# Swapping residues in a nanobody against a DUF1064 protein

The target was a DUF1064 domain-containing protein from Nitrosococcus wardiae. The site considered here spanned several strands and their neighbouring loops, with both charged and hydrophobic side chains.

Target sequence: MNKTEKRYAQILEAKRKAGEIKDWKFESINLQLSKPDKAAKQKGTYYRTDFIVITDCIEIHEVKGGFIMEDADLKFKIAREMYPWFRFVMMQYKKGNWLRVR

Starting nanobody: QVKLEESGGGLVQAGRSLRLSCAASEHFSPNMLLGWFRQAPGKERESVAVIFLSIGVKSYADSVKGRFTISRDNAKKTLYLQMNSLKPEDTAVYYCAAFDFAPGTLESWGQGTQVTVSS

Predicted complex (target, then binder):
């Protein structure tokens, strides 16, 4: 867990204690985006979640402490489309503030 | 990877009840998120009910709150969905799924069971 993730975890735990969310987990699910194919020597592609947040539904929260790498942004978009039953949220920590950027 | 198999679907009149079962090949681990999902023809698969096993937290879609109840019997390796006050809008193929938090594990899905609610 990096420094930005530790900051967000502290916020989530405070929200859990205050009853604003039901629960949260860090690095909790590895979502498949493409299957491995051993015959084609192709590894599967996976989206490792930063946080799962339980509210009235299941939310996937990604946190960024800097600019968003293009490959990370692409995986987020694909995961959101393939798993529409999760609510996907991307949060960025910038100059002491948290902003929802996706 | 756990194998899942749904049962208990069928044709039922509106207002009646139905109980779905999802049999697993292994005991559910505390690190699992278990759930029931459904897909009606021409629509995307949607979450119906989920349970976060480590603390027993349950979450329901707004459309089923107060009518559906998710539960589990870990000794029997079974996840249940009790569906009361069924509506024609609940007609769909229902799937159970397990999401394990362990590194490198994949989600597991059942083949689905049809629920048809007639008016």
């Amino acid at each position: 867990m990096n420094k930005t993730e530790k900051r967000y975890a502290q916020i989530l735990e405070a929200k859990r204690k205050a009853g604003e969310i039901k629960d949260w987990k860090f690095e909790s699910i590895n979502l498949q985006l493409s299957k491995p194919d051993k015959a084609a020597k192709q590894k599967g592609t996976y989206y490792r979640t930063d946080f799962i947040v339980i509210t009235d539904c299941i939310e996937i929260h990604e946190v960024k402490g800097g600019f968003i790498m293009e490959d990370a942004d692409l995986k987020f978009k694909i995961a959101r489309e393939m798993y529409p039953w999760f609510r996907f949220v991307m949060m960025q920590y910038k100059k002491g503030n948290w902003l929802r950027v996706r | 990877q756990v194998k899942l198999e749904e049962s208990g679907g069928g044709l039922v009149q509106a207002g009646r009840s139905l109980r779905l079962s999802c049999a697993a090949s292994e005991h559910f681990s505390p690190n699992m998120l278990l759930g029931w999902f459904r897909q009606a023809p021409g629509k995307e698969r949607e979450s119906v009910a989920v349970i976060f096993l480590s603390i027993g937290v349950k979450s329901y879609a707004d459309s089923v709150k107060g009518r559906f109840t998710i539960s589990r019997d870990n000794a029997k390796k079974t996840l249940y969905l009790q569906m009361n006050s069924l509506k024609p809008e609940d007609t769909a193929v229902y799937y159970c799924a397990a999401f394990d938090f362990a590194p490198g594990t994949l989600e597991s899905w059942g083949q689905g069971t049809q629920v048809t609610v007639s008016s």

All structures and binding effects here were predicted by computation, not observed in experiments. Residues are numbered sequentially along each chain, not by an antibody scheme. Every swap was made in the binder's template, the best design so far. The first template was the starting nanobody, which had no reliable pose on the target.

## 1. Leu106Met

Leu106, in CDR3, had no assignable contacts. With Leu106Met, predicted binding was preserved. This flexible hydrophobic substitute left the pose unsettled, and the template stayed.

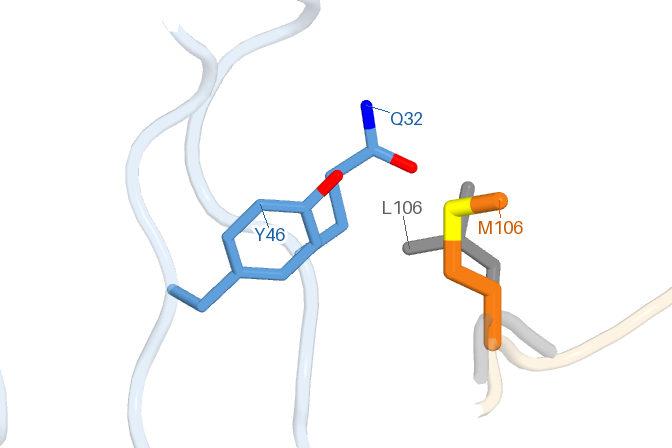
Leu106Met near target Gln32 and Tyr46, with the old side chain gray, the new one orange and target residues blue. Only one of the repeated predictions is pictured each time, with dashes for its possible hydrogen bonds; the text counts only contacts that most of the models share.

## 2. Ser59Tyr

Ser59, in CDR2, likewise had no known partner. Introducing Ser59Tyr was predicted to leave binding about the same. The aromatic ring brought no dependable pose and was not kept.

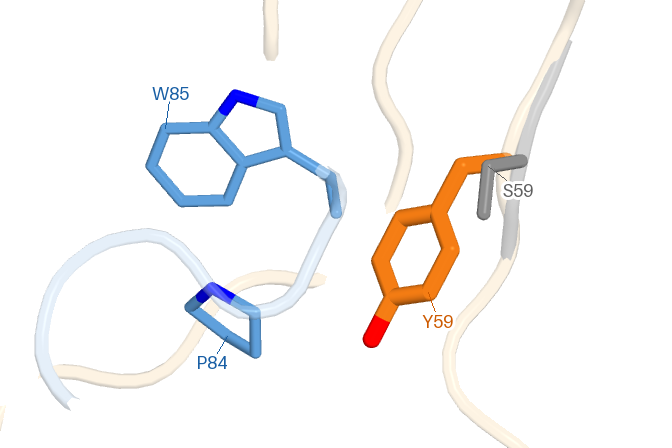
Ser59Tyr near target Pro84 and Trp85, with the old binder overlaid on the new pose.

## 3. Ile55Asn + Lys58Trp + Phe99Val + Leu106Tyr

These positions, split between CDR2 and CDR3, had no established contacts. There was reason to expect weaker binding from the combination. The pose remained uncertain, so no contact explained the loss, and the set was dropped.

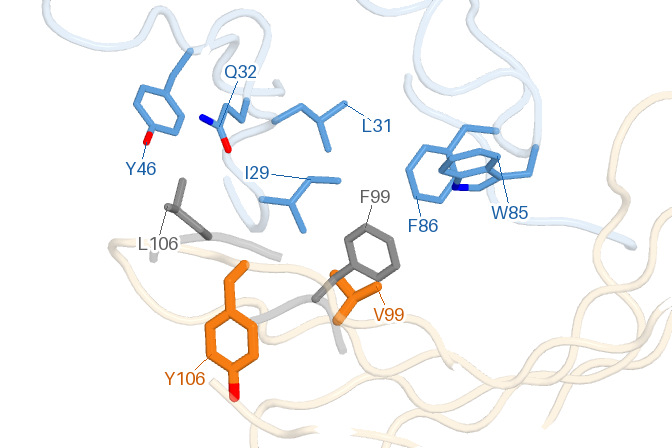
Phe99Val and Leu106Tyr near target Ile29, Leu31, Gln32, Tyr46, Trp85 and Phe86.

## 4. Ile55Leu

Ile55, in CDR2, had no defined partner. The modelled effect of Ile55Leu on binding was neutral. Reshaping this hydrophobic side chain did not settle the pose, and isoleucine stayed.

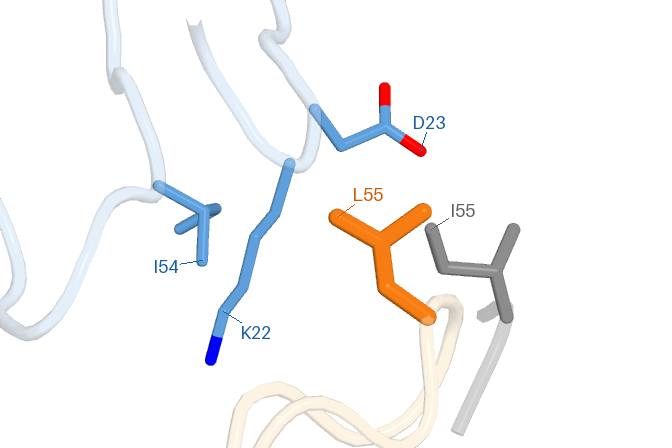
Ile55Leu near target Lys22, Asp23 and Ile54.

## 5. Lys58Asp

Lys58, also in CDR2, had no contacts that could be trusted. In the Lys58Asp variant, predicted binding was about as strong as in the template. The charge reversal yielded no clear pose and was set aside.

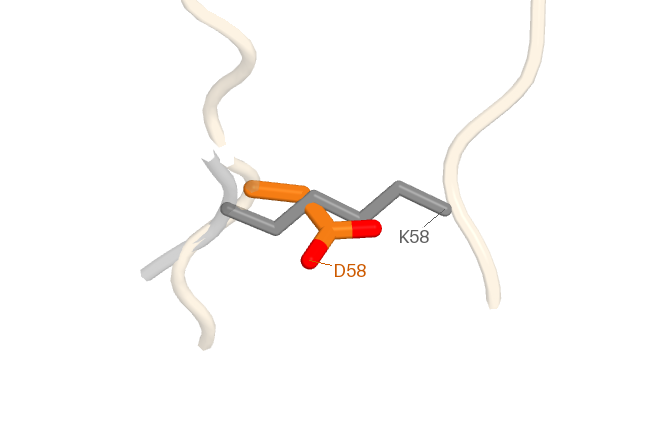
Lys58Asp, with no target residue near enough to draw.

## 6. Met32Tyr + Phe52Leu + Ser54Asp + Leu106Tyr

These swaps covered all three CDRs, at positions still lacking defined contacts. Predicted binding was enhanced, and this candidate became the template.

A credible pose emerged. Binder Leu52 lay against target Lys25, while Asp54 formed a salt bridge with that lysine. Binder Tyr106 rested on target Gln32 and Tyr46, and Tyr32 made no lasting contact. Lysine has a hydrocarbon stem and a charged tip, so a leucine and an aspartate plausibly suited it well, though no single swap could be credited.

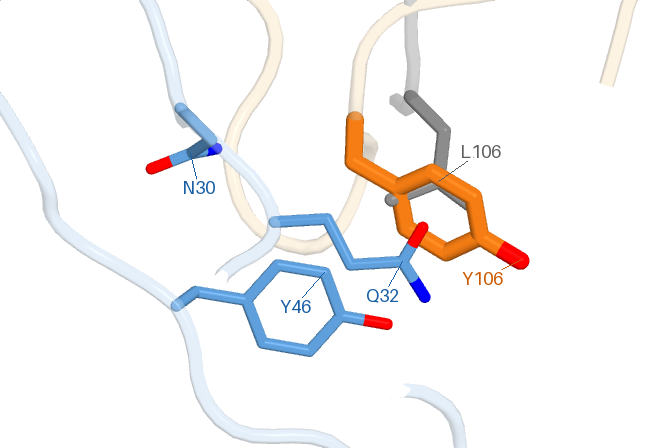
Leu106Tyr near target Asn30, Gln32 and Tyr46.

## 7. Leu52Phe + Ile55Val

Binder Leu52 contacted target Lys25, and Ile55 only grazed target Asp23. Introducing the pair was predicted to leave binding intact, and the template stayed.

Phe52 still met Lys25, and Val55 still grazed Asp23. Binder Val57 gained contact with target Lys22, while binder Lys65 no longer lay near that like charge. Both swaps kept the hydrophobic character, which may explain the tie.

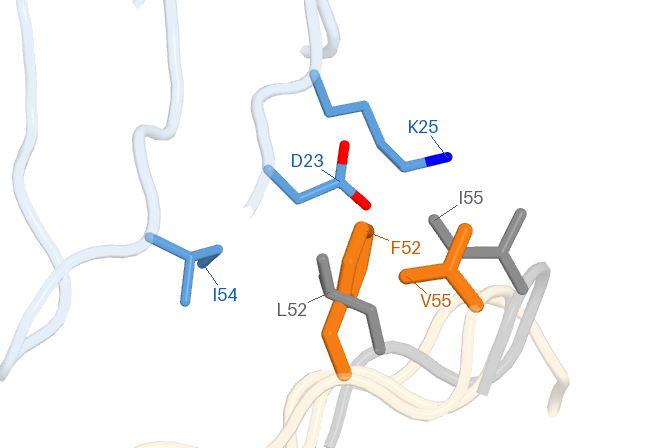
Leu52Phe and Ile55Val near target Asp23, Lys25 and Ile54.

## 8. Asp54Gly + Phe101Leu + Thr105Gly + Tyr106Gly

Binder Asp54 paired with target Lys25. In CDR3, Phe101 lay against target Lys25, Ser28 and Ile29, with a backbone hydrogen bond to Arg48. Thr105 made a backbone hydrogen bond to target Asn30, and Tyr106 covered Gln32 and Tyr46.

There was reason to expect weaker binding, and the set was dropped. No reliable pose remained, probably because a charge and two rings were removed while glycines loosened the loops.

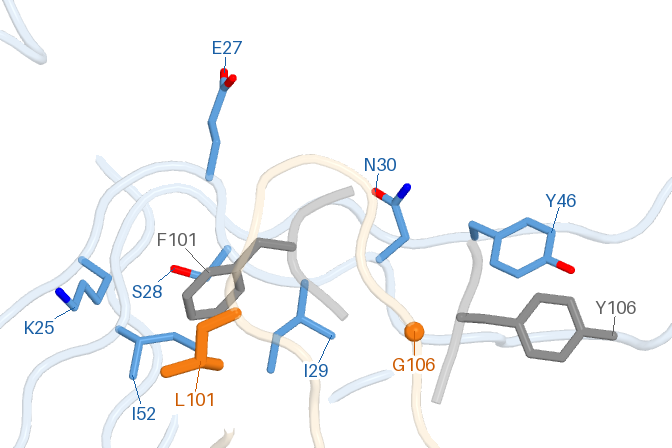
Phe101Leu and Tyr106Gly near target Lys25, Glu27, Ser28, Ile29, Asn30, Tyr46 and Ile52.

## 9. Leu52Phe + Asp54Glu + Gly104Arg + Tyr106Phe

Binder Leu52 and Asp54 engaged target Lys25, Gly104 brushed Asn30, and Tyr106 met Gln32 and Tyr46. The predicted effect was a reduction in binding, so the template stayed.

The pose became uncertain. Phe52 had been tolerated in candidate 7, so the longer acid or the bulky arginine seemed likelier causes, though neither was tested alone.

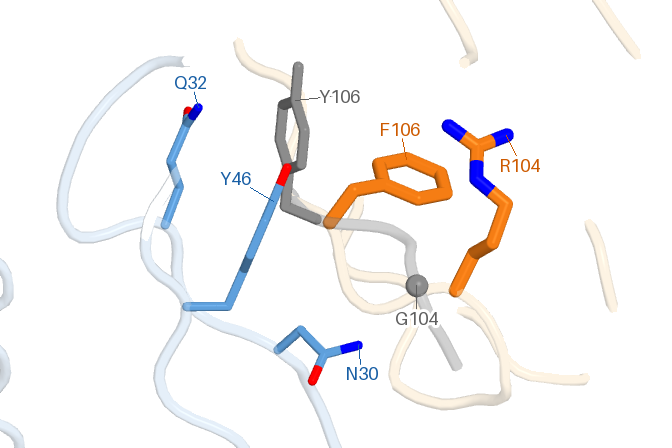
Tyr106Phe and Gly104Arg near target Asn30, Gln32 and Tyr46, with the variant overlaid on the earlier pose.

## 10. Ile55Arg

Binder Ile55 made only glancing contact with target Asp23. In the Ile55Arg variant, predicted binding was far stronger, and it became the template.

Arg55 formed a salt bridge with Asp23, and binder Lys65 was no longer near target Lys22. That repulsion had also vanished in candidate 7 without benefit, which pointed to the salt bridge as the main gain. Isoleucine, leucine and valine could offer the acid no such partner.

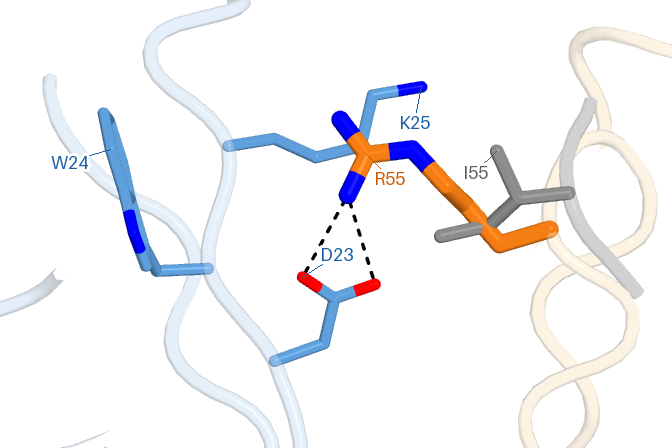
Ile55Arg near target Asp23, Trp24 and Lys25.

## 11. Leu52Asp + Ser59Phe + Phe99Gln + Ala102Val

Binder Leu52 lay on target Lys25, and Ser59 hydrogen-bonded to the backbone of target Thr55. In CDR3, Phe99 nestled against target Ile29, Leu31 and Phe86, while Ala102 skimmed Asn30.

Predicted binding was greatly diminished, and the set was discarded. The pose was no longer dependable. Making two hydrophobic contacts polar and removing the serine hydroxyl could each have contributed.

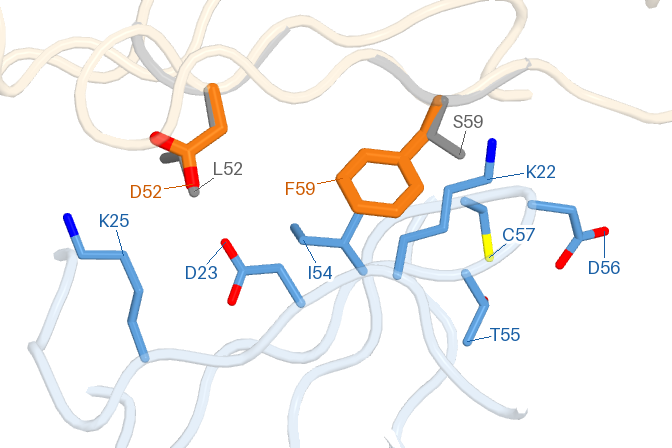
Ser59Phe and Leu52Asp near target Lys22, Asp23, Lys25 and Ile54 to Cys57, with the variant overlaid on the earlier pose.

## 12. Ala102Leu

Binder Ala102 lightly touched target Asn30. Introducing Ala102Leu was predicted to leave binding essentially unchanged, so alanine stayed. Leucine touched Asn30 just as lightly, suggesting that its extra bulk found nothing to fill.

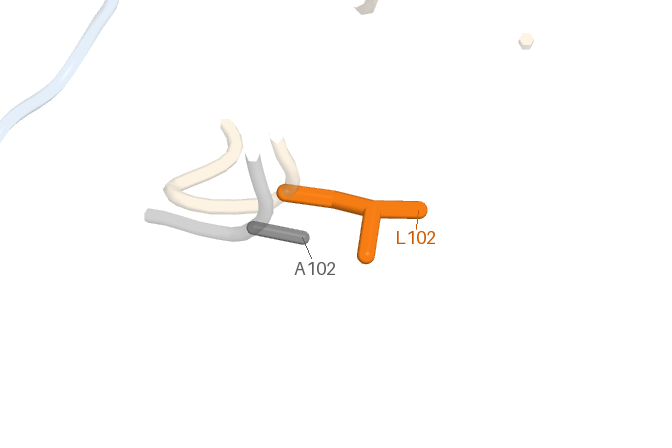
Ala102Leu, with no target residue within drawing distance.

## 13. Thr105Gly

In this template, binder Thr105 only brushed target Asn30. There was reason to expect that Thr105Gly made binding weaker, and it was not kept.

Gly105 gained a backbone-to-backbone hydrogen bond with Asn30, and binder Leu52 reached target Asp23. However, binder Phe99 lost target Leu31, and Tyr106 lost its packing on Tyr46. Like charges also drew together: binder Asp54 with target Asp23, and binder Arg55 with target Arg16. Threonine may have held CDR3 in shape despite contributing little contact itself.

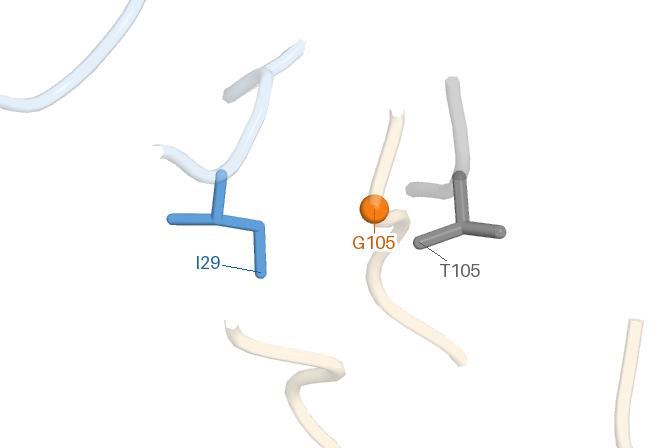
Thr105Gly near target Ile29, with the old binder overlaid on the new pose.

## 14. Asp100Trp + Tyr106Phe

Binder Asp100, in CDR3, grazed target Ser28 and Ile29. Tyr106 rested on target Gln32 and Tyr46, hydrogen-bonding to the latter. The predicted effect was an improvement in binding, and this candidate became the template.

Trp100 only skimmed Ser28, Ile29 and Asn30. Phe106 lost the hydrogen bond but lay against Asn30 as well as Gln32 and Tyr46. Binder Ser59 gained a hydrogen bond to the backbone of target Asp56, and the Ala102 backbone gained one to Asn30. The loops may have seated better, though the two swaps could not be separated.

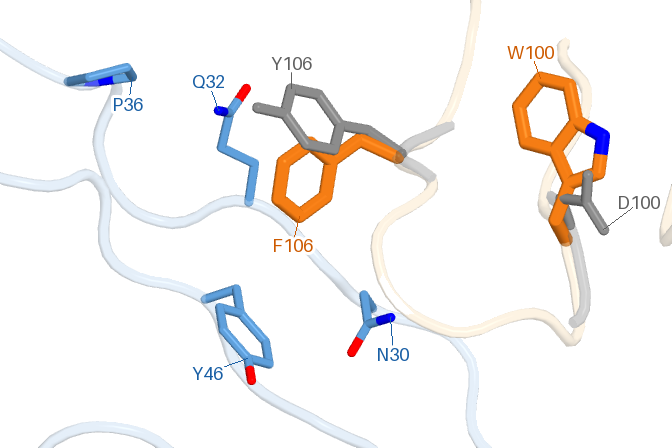
Tyr106Phe and Asp100Trp near target Asn30, Gln32, Pro36 and Tyr46.

## 15. Val50Leu + Ser59Thr

In CDR2, Val50 contacted target Ile58, and Ser59 hydrogen-bonded to the backbone of target Thr55, Asp56 and Cys57. In this variant, predicted binding was far weaker, so the template stayed.

Leu50 still met Ile58, and binder Leu52 reached target Ile54, but Thr59 merely pressed against Asp56 and Cys57. The added bulk may have displaced the hydroxyl from its backbone partners.

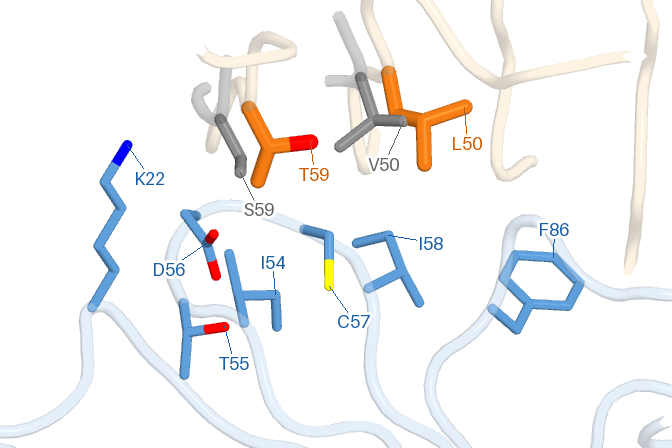
Ser59Thr and Val50Leu near target Lys22, Ile54 to Ile58 and Phe86.

## 16. Ser29Phe + Ser59Thr

Binder Ser29, in CDR1, had no persistent contact, while Ser59 bonded to the target backbone from Thr55 to Cys57. Predicted binding was diminished, and the pair was dropped.

Phe29 also found no partner. Thr59 kept the bonds to Thr55 and Asp56 and touched target Ile54 and Cys57, but lost the Cys57 hydrogen bond. Binder Leu52 again reached Ile54. Both Thr59 candidates fared worse, suggesting that serine fitted this loop better, although the swap was never made alone.

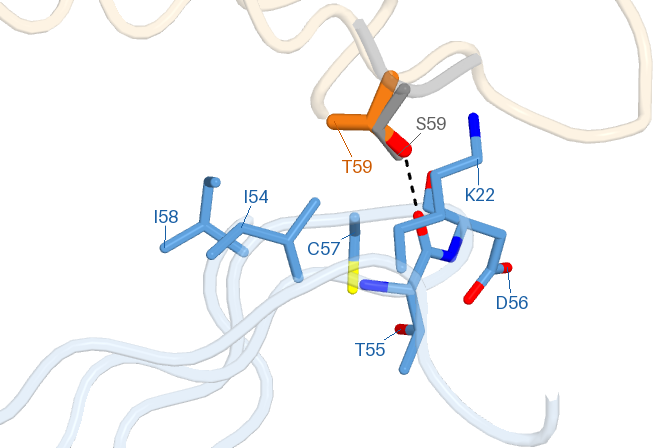
Ser59Thr near target Lys22 and Ile54 to Ile58.

## What the target wanted

Candidate 14 was the best overall, with a confidently modelled interface and far better predicted binding than the start. It carried Met32Tyr + Phe52Leu + Ser54Asp + Ile55Arg + Asp100Trp + Leu106Phe.

Final sequence: QVKLEESGGGLVQAGRSLRLSCAASEHFSPNYLLGWFRQAPGKERESVAVILLDRGVKSYADSVKGRFTISRDNAKKTLYLQMNSLKPEDTAVYYCAAFWFAPGTFESWGQGTQVTVSS

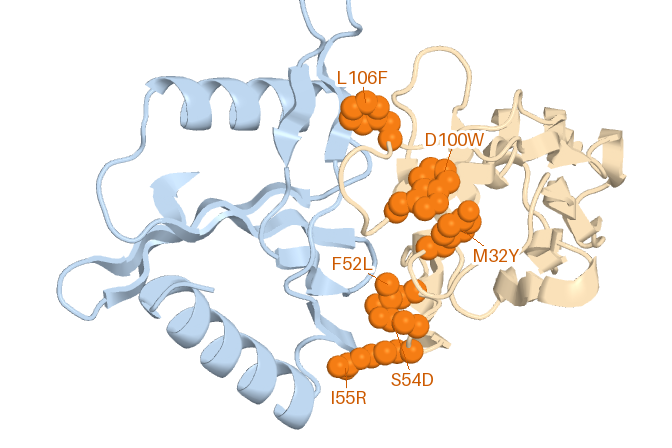
The final complex, with the target pale blue, the binder pale orange and side chains differing from the start as orange spheres.

In CDR2, the predictions favored complementary charges: Arg55 for target Asp23, the clearest single gain, and Asp54 for target Lys25. They also favored a hydrophobic residue at 52, a small serine at 59 for the target's Thr55 to Cys57 backbone, and Val50 against target Ile58.

In CDR3, the favored design placed aromatic rings on the target: Phe99 on Ile29, Leu31, Tyr83 and Phe86; Phe101 on Lys25, Glu27, Ile29 and Ile52; and Phe106 on Asn30, Gln32 and Tyr46. Binder Glu107 hydrogen-bonded to target Tyr83, and framework Phe37, Arg45 and Trp109 surrounded target Trp85, though these were never varied.

The predictions argued against glycine at 105 and, less certainly because the swaps came in groups, against enlarging Ser59 or stripping the CDR3 rings. Extra bulk at 102 brought no predicted benefit.